User: The target is an RNase III domain-containing protein from Methanomicrobiales: MRRWLDQLAAVADAIRVVRANVVPAIEADTGIPFSRPDLVILALFQPSTRNLFAEIGDHFRGTGACALSDADLERLAGLSDAAAALAWIGDAALKIGVLREIWNPDVRDAGLLTERRKRYESNANMARLCDRWHLYEHRIRLENDTAAGERDHLKGTLVESVYAILFLEGGLARVAEAVHLLRPQGIGE
The starting binder is a nanobody, numbered sequentially: EVQLQASGGGFVQPGGSLRLSCAASGSTVEDYAIGWFRQAPGKEREFVSAIINMFPTLSYYADSVKGRFTISRDNSKNTVYLQMNSLRAEDTATYYCAPLHAVRHLDDDDYWGQGTQVTVSS
Where do they meet?

Advisor: On a largely helical surface. The binder's CDR1 touches target Arg16, CDR2 covers hydrophobic residues including Leu8, Ile15 and Phe45, and CDR3 meets Leu5, Asp6, Leu8 and Ala9. Nothing here is measured in a lab; structures and outcomes are all computed.

User: Is p.Phe55Tyr an improvement over the starting binder?

Advisor: Yes, a predicted improvement. In CDR2, Phe55 touches target Ile41 and makes a backbone hydrogen bond to Arg75. Tyrosine loses that bond but keeps Ile41, reaches Asp38 and hydrogen-bonds to Arg19, so its hydroxyl may suit this polar patch. Binder Asn53 also gains a hydrogen bond to target Ala12's backbone. This becomes the best design so far.

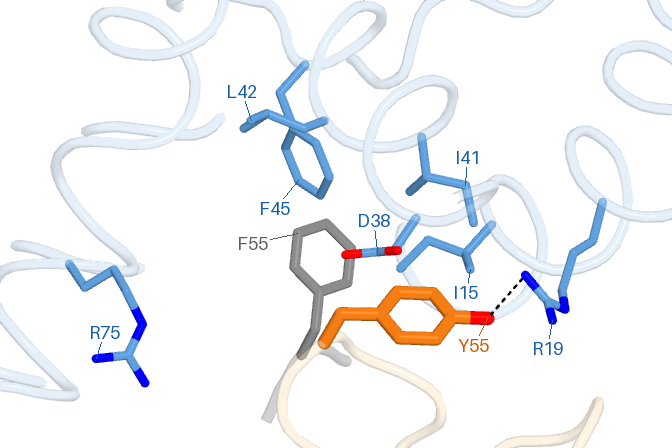
The p.Phe55Tyr site near target Arg19, Asp38 and Ile41, with the old side chain gray, the new orange and target residues blue. The close-ups each come from a single predicted structure, whose polar contacts are dashed; the text goes by what most predictions agree on, which may be fewer bonds.

User: How would p.Asp31Thr/p.Tyr32Val change engagement?

Advisor: It weakens predicted engagement. Both original CDR1 residues rest against target Arg16. Val32 keeps that contact and adds Ala12 and Ile15, but Thr31 has no stable partner, and the Asn53 and Tyr55 hydrogen bonds disappear. Losing a negative charge beside arginine may hurt, though neither substitution is isolated.

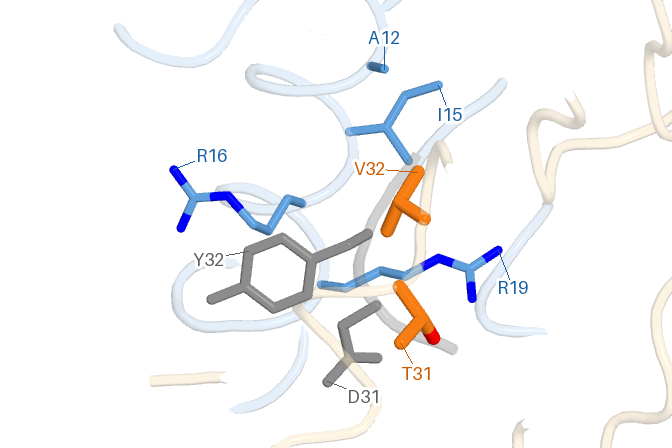
The p.Asp31Thr/p.Tyr32Val sites with target Ala12, Ile15 and Arg16.

User: Does p.Tyr32Asn/p.Leu58Glu enhance affinity over the best design so far?

Advisor: No, predicted affinity is diminished. Asn32 only grazes target Arg16. In CDR2, Glu58 retains Leu58's contacts with target Leu68 and Leu76 but loses Leu8. A charge among leucines is probably unfavorable, but either substitution could be responsible.

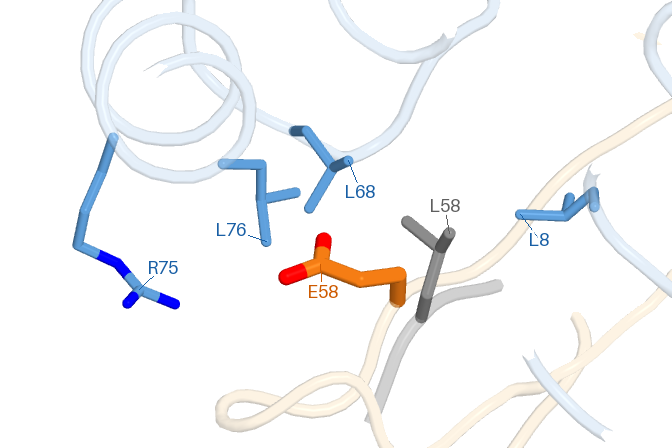
The p.Leu58Glu site with target Leu8, Leu68 and Leu76.

User: Is p.Tyr32Ser an improvement?

Advisor: No, it is predicted to be a large step backward, with no reliable placement on the target. Serine is probably too small to replace the ring lying against target Arg16.

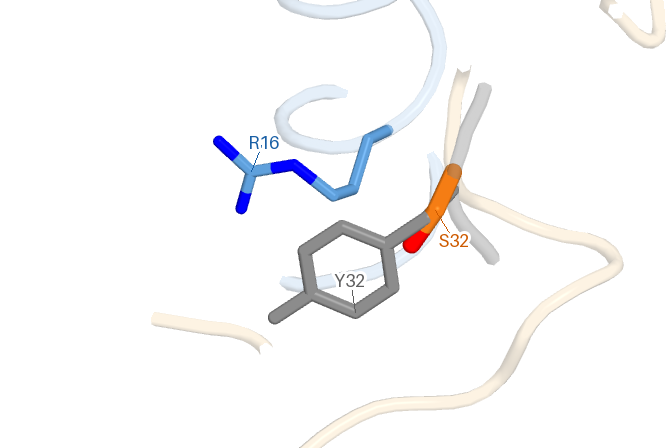
The p.Tyr32Ser site with target Arg16.

User: What does p.Met54Ile do to engagement?

Advisor: Modelled engagement weakens. Met54, in CDR2, lies against target Ile15, Phe45 and Phe53. Isoleucine trades Phe45 for Leu76, and the Asn53 and Tyr55 hydrogen bonds go. This pocket seems to prefer a long, flexible chain to a branched one.

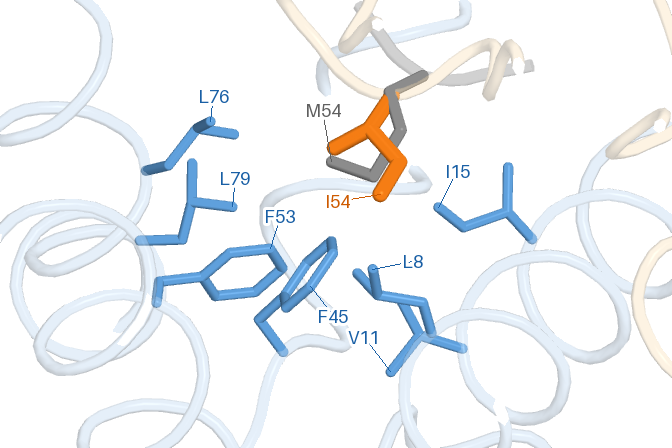
The p.Met54Ile site with target Ile15, Phe45, Phe53 and Leu76.

User: Does p.Tyr55Gly/p.His101Ser show enhanced affinity?

Advisor: No, computed affinity falls. Glycine gives up Tyr55's contacts with target Arg19, Asp38 and Ile41. In CDR3, His101 brushes target Ala9 and Asp13, and serine brushes only Ala9. The tyrosine's removal is the more visible loss, but the effects cannot be separated.

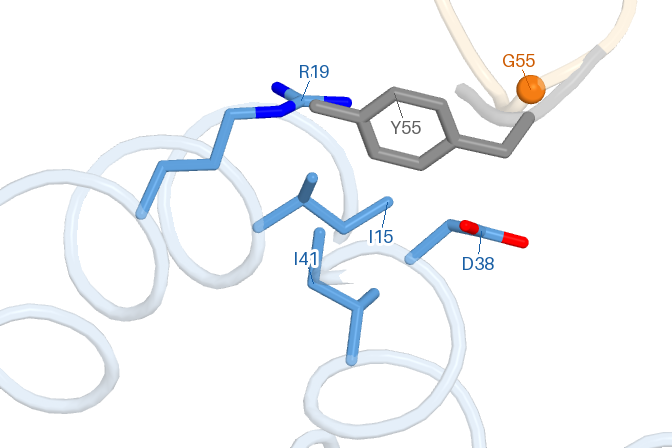
The p.Tyr55Gly site with target Arg19, Asp38 and Ile41.

User: Does p.Tyr32Leu improve on the best design so far?

Advisor: No, the prediction is much worse and gives no dependable binding arrangement. Hydrophobic bulk alone apparently cannot replace tyrosine against target Arg16.

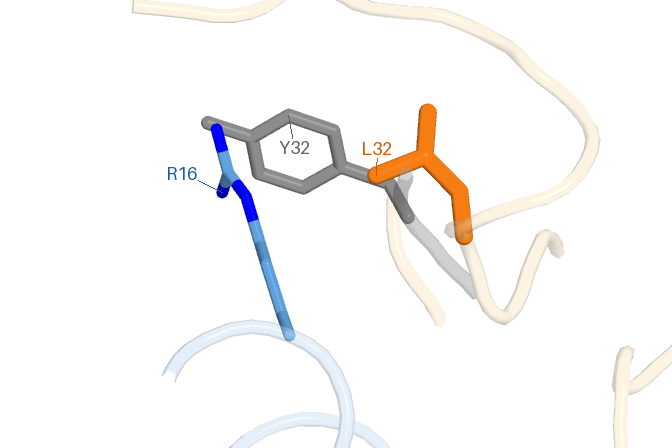
The p.Tyr32Leu site with target Arg16.

User: How would p.Tyr55Leu/p.Arg104Ser affect engagement?

Advisor: It greatly weakens predicted engagement. Leu55 keeps target Asp38 but loses Arg19 and Ile41. In CDR3, Arg104's salt bridge to target Asp6 gives way to a hydrogen bond from serine. The lost charge pairing may matter, though both substitutions could contribute.

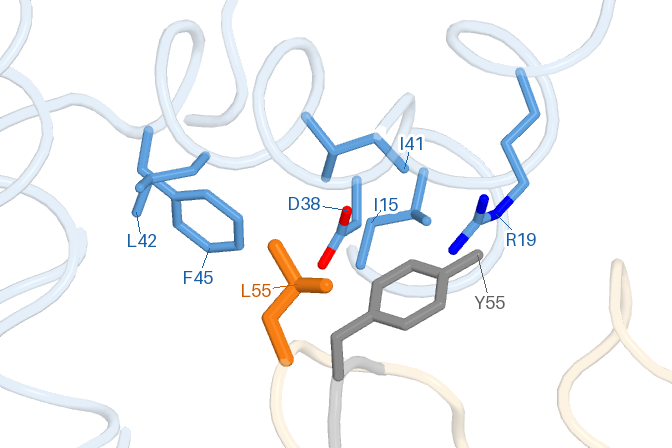
The p.Tyr55Leu site with target Arg19, Asp38 and Ile41.

User: Is affinity enhanced by p.Leu100Ile?

Advisor: No, it is expected to drop. Leu100, in CDR3, contacts target Leu8 and Ala9, while isoleucine keeps only Ala9. The Asn53 and Tyr55 hydrogen bonds also vanish. Branching nearer the backbone probably spoils the fit against this helix.

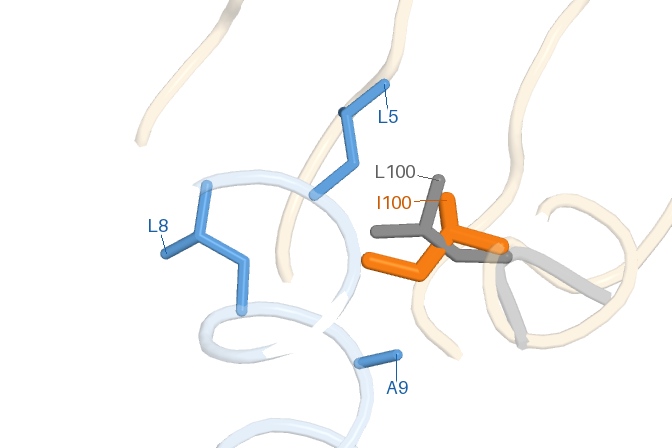
The p.Leu100Ile site with target Leu8 and Ala9.

User: Is p.Ile52Asp/p.Pro56Ser an improvement?

Advisor: No, it is a large predicted setback, with no trustworthy complex. In CDR2, Ile52 normally touches target Leu8, and Pro56 touches Arg75. Aspartate brings charge to a hydrophobic surface and serine may loosen the loop; either could explain the result.

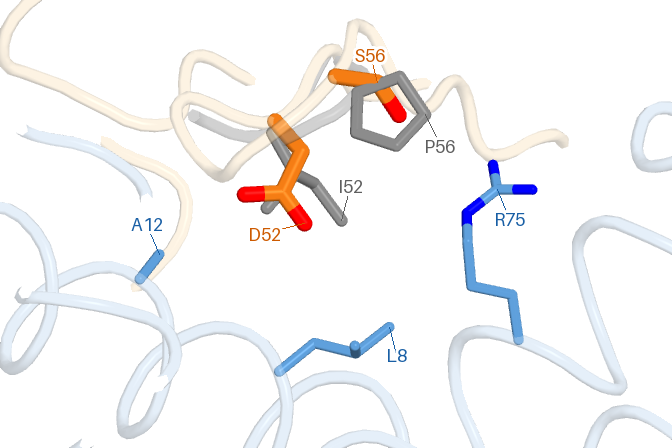
The p.Ile52Asp/p.Pro56Ser mutant laid onto the earlier design's pose, with target Leu8, Ala12 and Arg75.

User: How would p.Tyr32Gln change engagement?

Advisor: Predicted engagement weakens sharply. Glutamine scarcely reaches target Arg16, while binder Asn53 loses target Ala12 and framework Tyr60 loses target Leu5. A flexible polar chain seems a poor substitute for tyrosine's broad face.

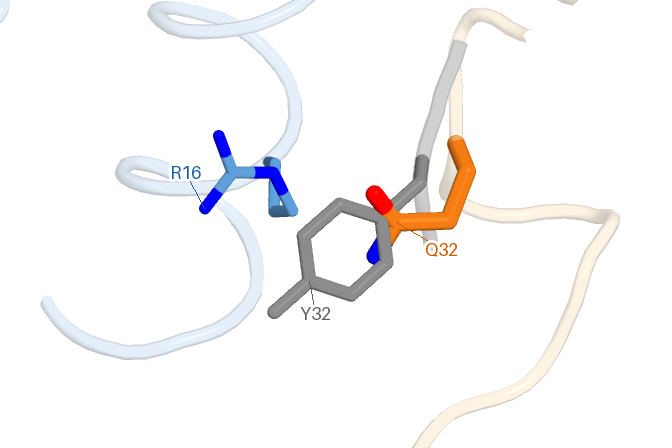
The p.Tyr32Gln site with target Arg16.

User: Does p.Val103Ile enhance affinity?

Advisor: No, predicted affinity is comparable. The larger CDR3 side chain keeps valine's contact with target Leu5 and adds Arg2, while binder Tyr55 loses Arg19, Asp38 and Ile41. These shifts may offset each other, or matter little. Val103 stays.

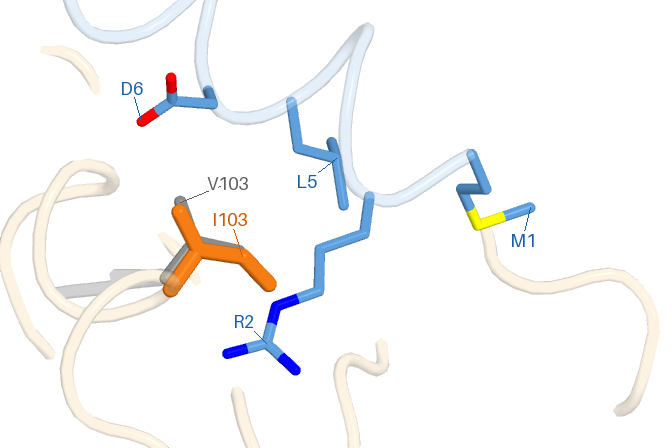
The p.Val103Ile site with target Arg2 and Leu5.

User: Is p.Met54Val better than the best design so far?

Advisor: No, it is a predicted step backward. Valine keeps target Ile15 and gains Leu76 but loses Phe45 and Phe53. Like isoleucine, it seems to lack methionine's reach.

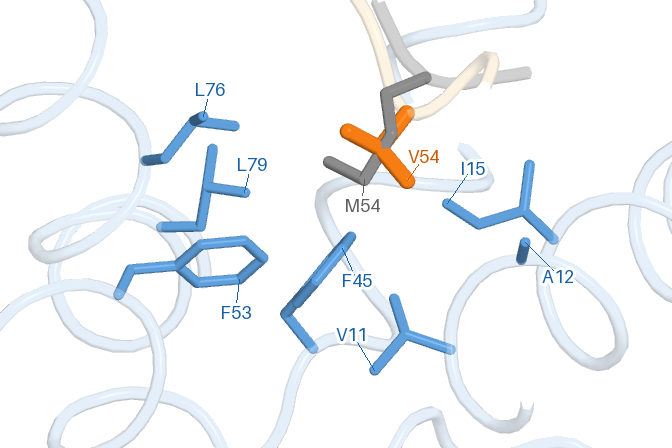
The p.Met54Val site with target Ile15, Phe45, Phe53 and Leu76.

User: How does p.Arg104Ile alter engagement?

Advisor: Computed engagement is far weaker, and the binder has no reliable position. Isoleucine cannot form arginine's salt bridge with target Asp6, which suggests that this charge pair helps anchor CDR3.

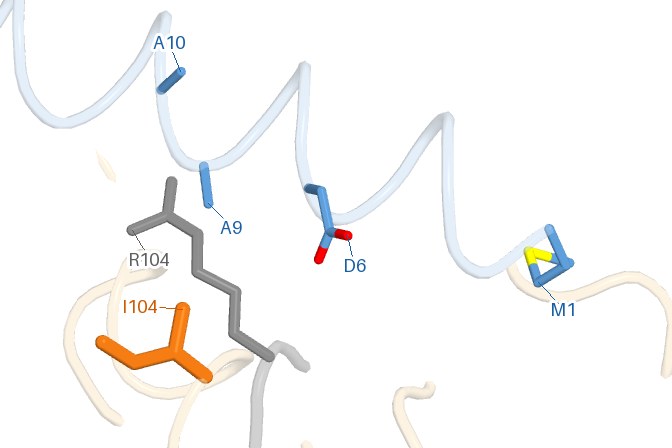
The p.Arg104Ile site with target Asp6, Ala9 and Ala10.

User: Does p.Leu106His show enhanced affinity?

Advisor: No, predicted affinity is greatly diminished, with no convincing docked arrangement. Leu106, in CDR3, has no consistent target contact, so contacts do not explain this. A hydrophobic residue here might support the loop's shape.

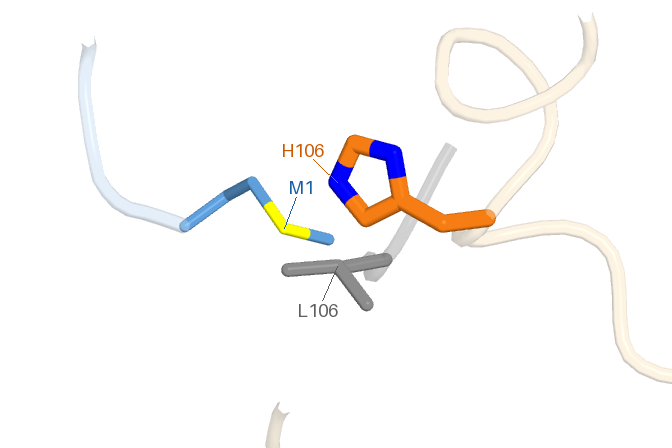
The p.Leu106His site with target Met1.

User: Is p.Ile52Phe/p.Leu106Phe an improvement?

Advisor: Yes, it is predicted to be. Where Ile52 touches only target Leu8, Phe52 spans Leu8, Val11, Ala12 and Ile15, plausibly filling that hydrophobic surface better. Phe106 makes a new contact with target Arg2. Binder His101 gains a hydrogen bond and Arg104 a salt bridge to target Asp13, and Asn53 gains a backbone hydrogen bond to Arg19, although Tyr55 loses its contacts. Neither substitution can take sole credit, and both are carried forward.

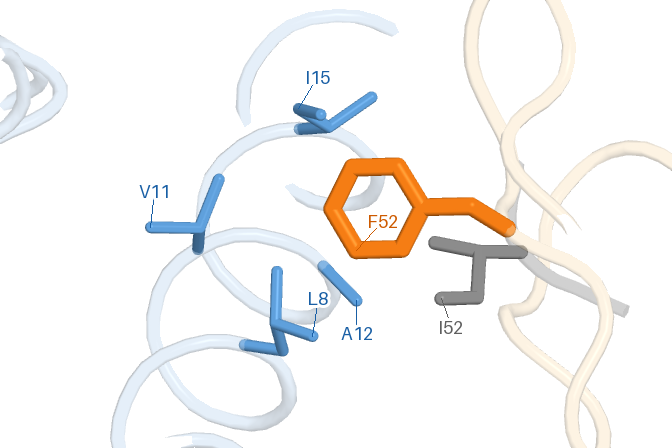
The p.Ile52Phe site with target Leu8, Val11, Ala12 and Ile15.

User: How would p.Glu30Asp/p.Tyr32Phe change that design's engagement?

Advisor: It severely weakens modelled engagement, leaving no dependable complex. In CDR1, Glu30 only skims target Arg19, while Tyr32 lies against Arg16. The missing hydroxyl or the shorter acid could be responsible, so the substitutions are not kept.

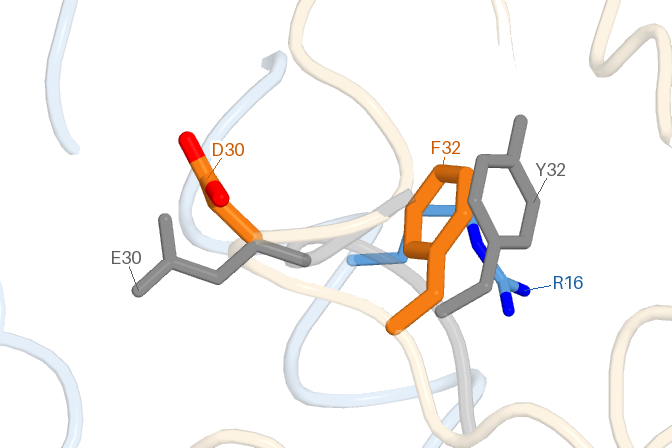
The p.Glu30Asp/p.Tyr32Phe sites with target Arg16.

User: Which design is best overall?

Advisor: The one carrying p.Ile52Phe/p.Phe55Tyr/p.Leu106Phe: EVQLQASGGGFVQPGGSLRLSCAASGSTVEDYAIGWFRQAPGKEREFVSAIFNMYPTLSYYADSVKGRFTISRDNSKNTVYLQMNSLRAEDTATYYCAPLHAVRHFDDDDYWGQGTQVTVSS
It is predicted to bind better than the starting nanobody, with moderate confidence in the interface.

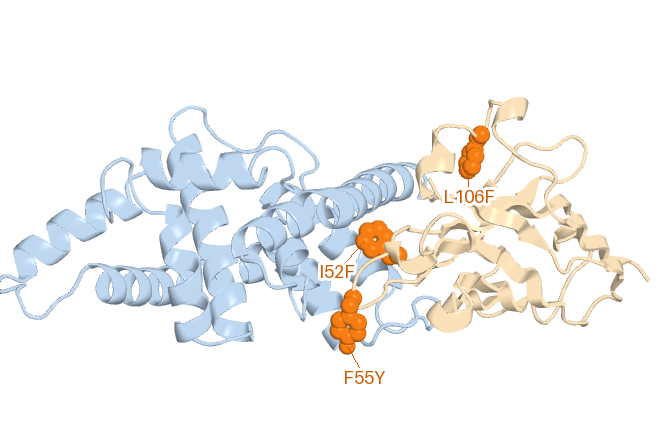
The final complex, with the target pale blue, the binder pale orange and side chains that differ from the start as orange spheres.

User: What does this target want from a binder?

Advisor: The predictions favor hydrophobic coverage of the helix running from target Leu5 to Ile15, with polar partners alongside. That means binder Phe52 across target Leu8, Val11, Ala12 and Ile15, a long Met54 reaching Phe45, and Leu58 and Leu100 against Leu8. Valine or isoleucine at binder 103 serves target Leu5, and Phe106, introduced together with Phe52, meets Arg2.

Among polar contacts, they favor a positive Arg104 facing target Asp6 and Asp13, His101 beside Asp13, Asn53 bonding to Ala12's backbone, and Tyr32 against Arg16. Tyr55 helps when introduced, but its contacts do not persist in the final model.

They disfavor replacing binder Tyr32 or Arg104, branching near the backbone at 54 or 100, and histidine at 106. Acids at 52 or 58 also look unfavorable, though that evidence comes only from double mutants.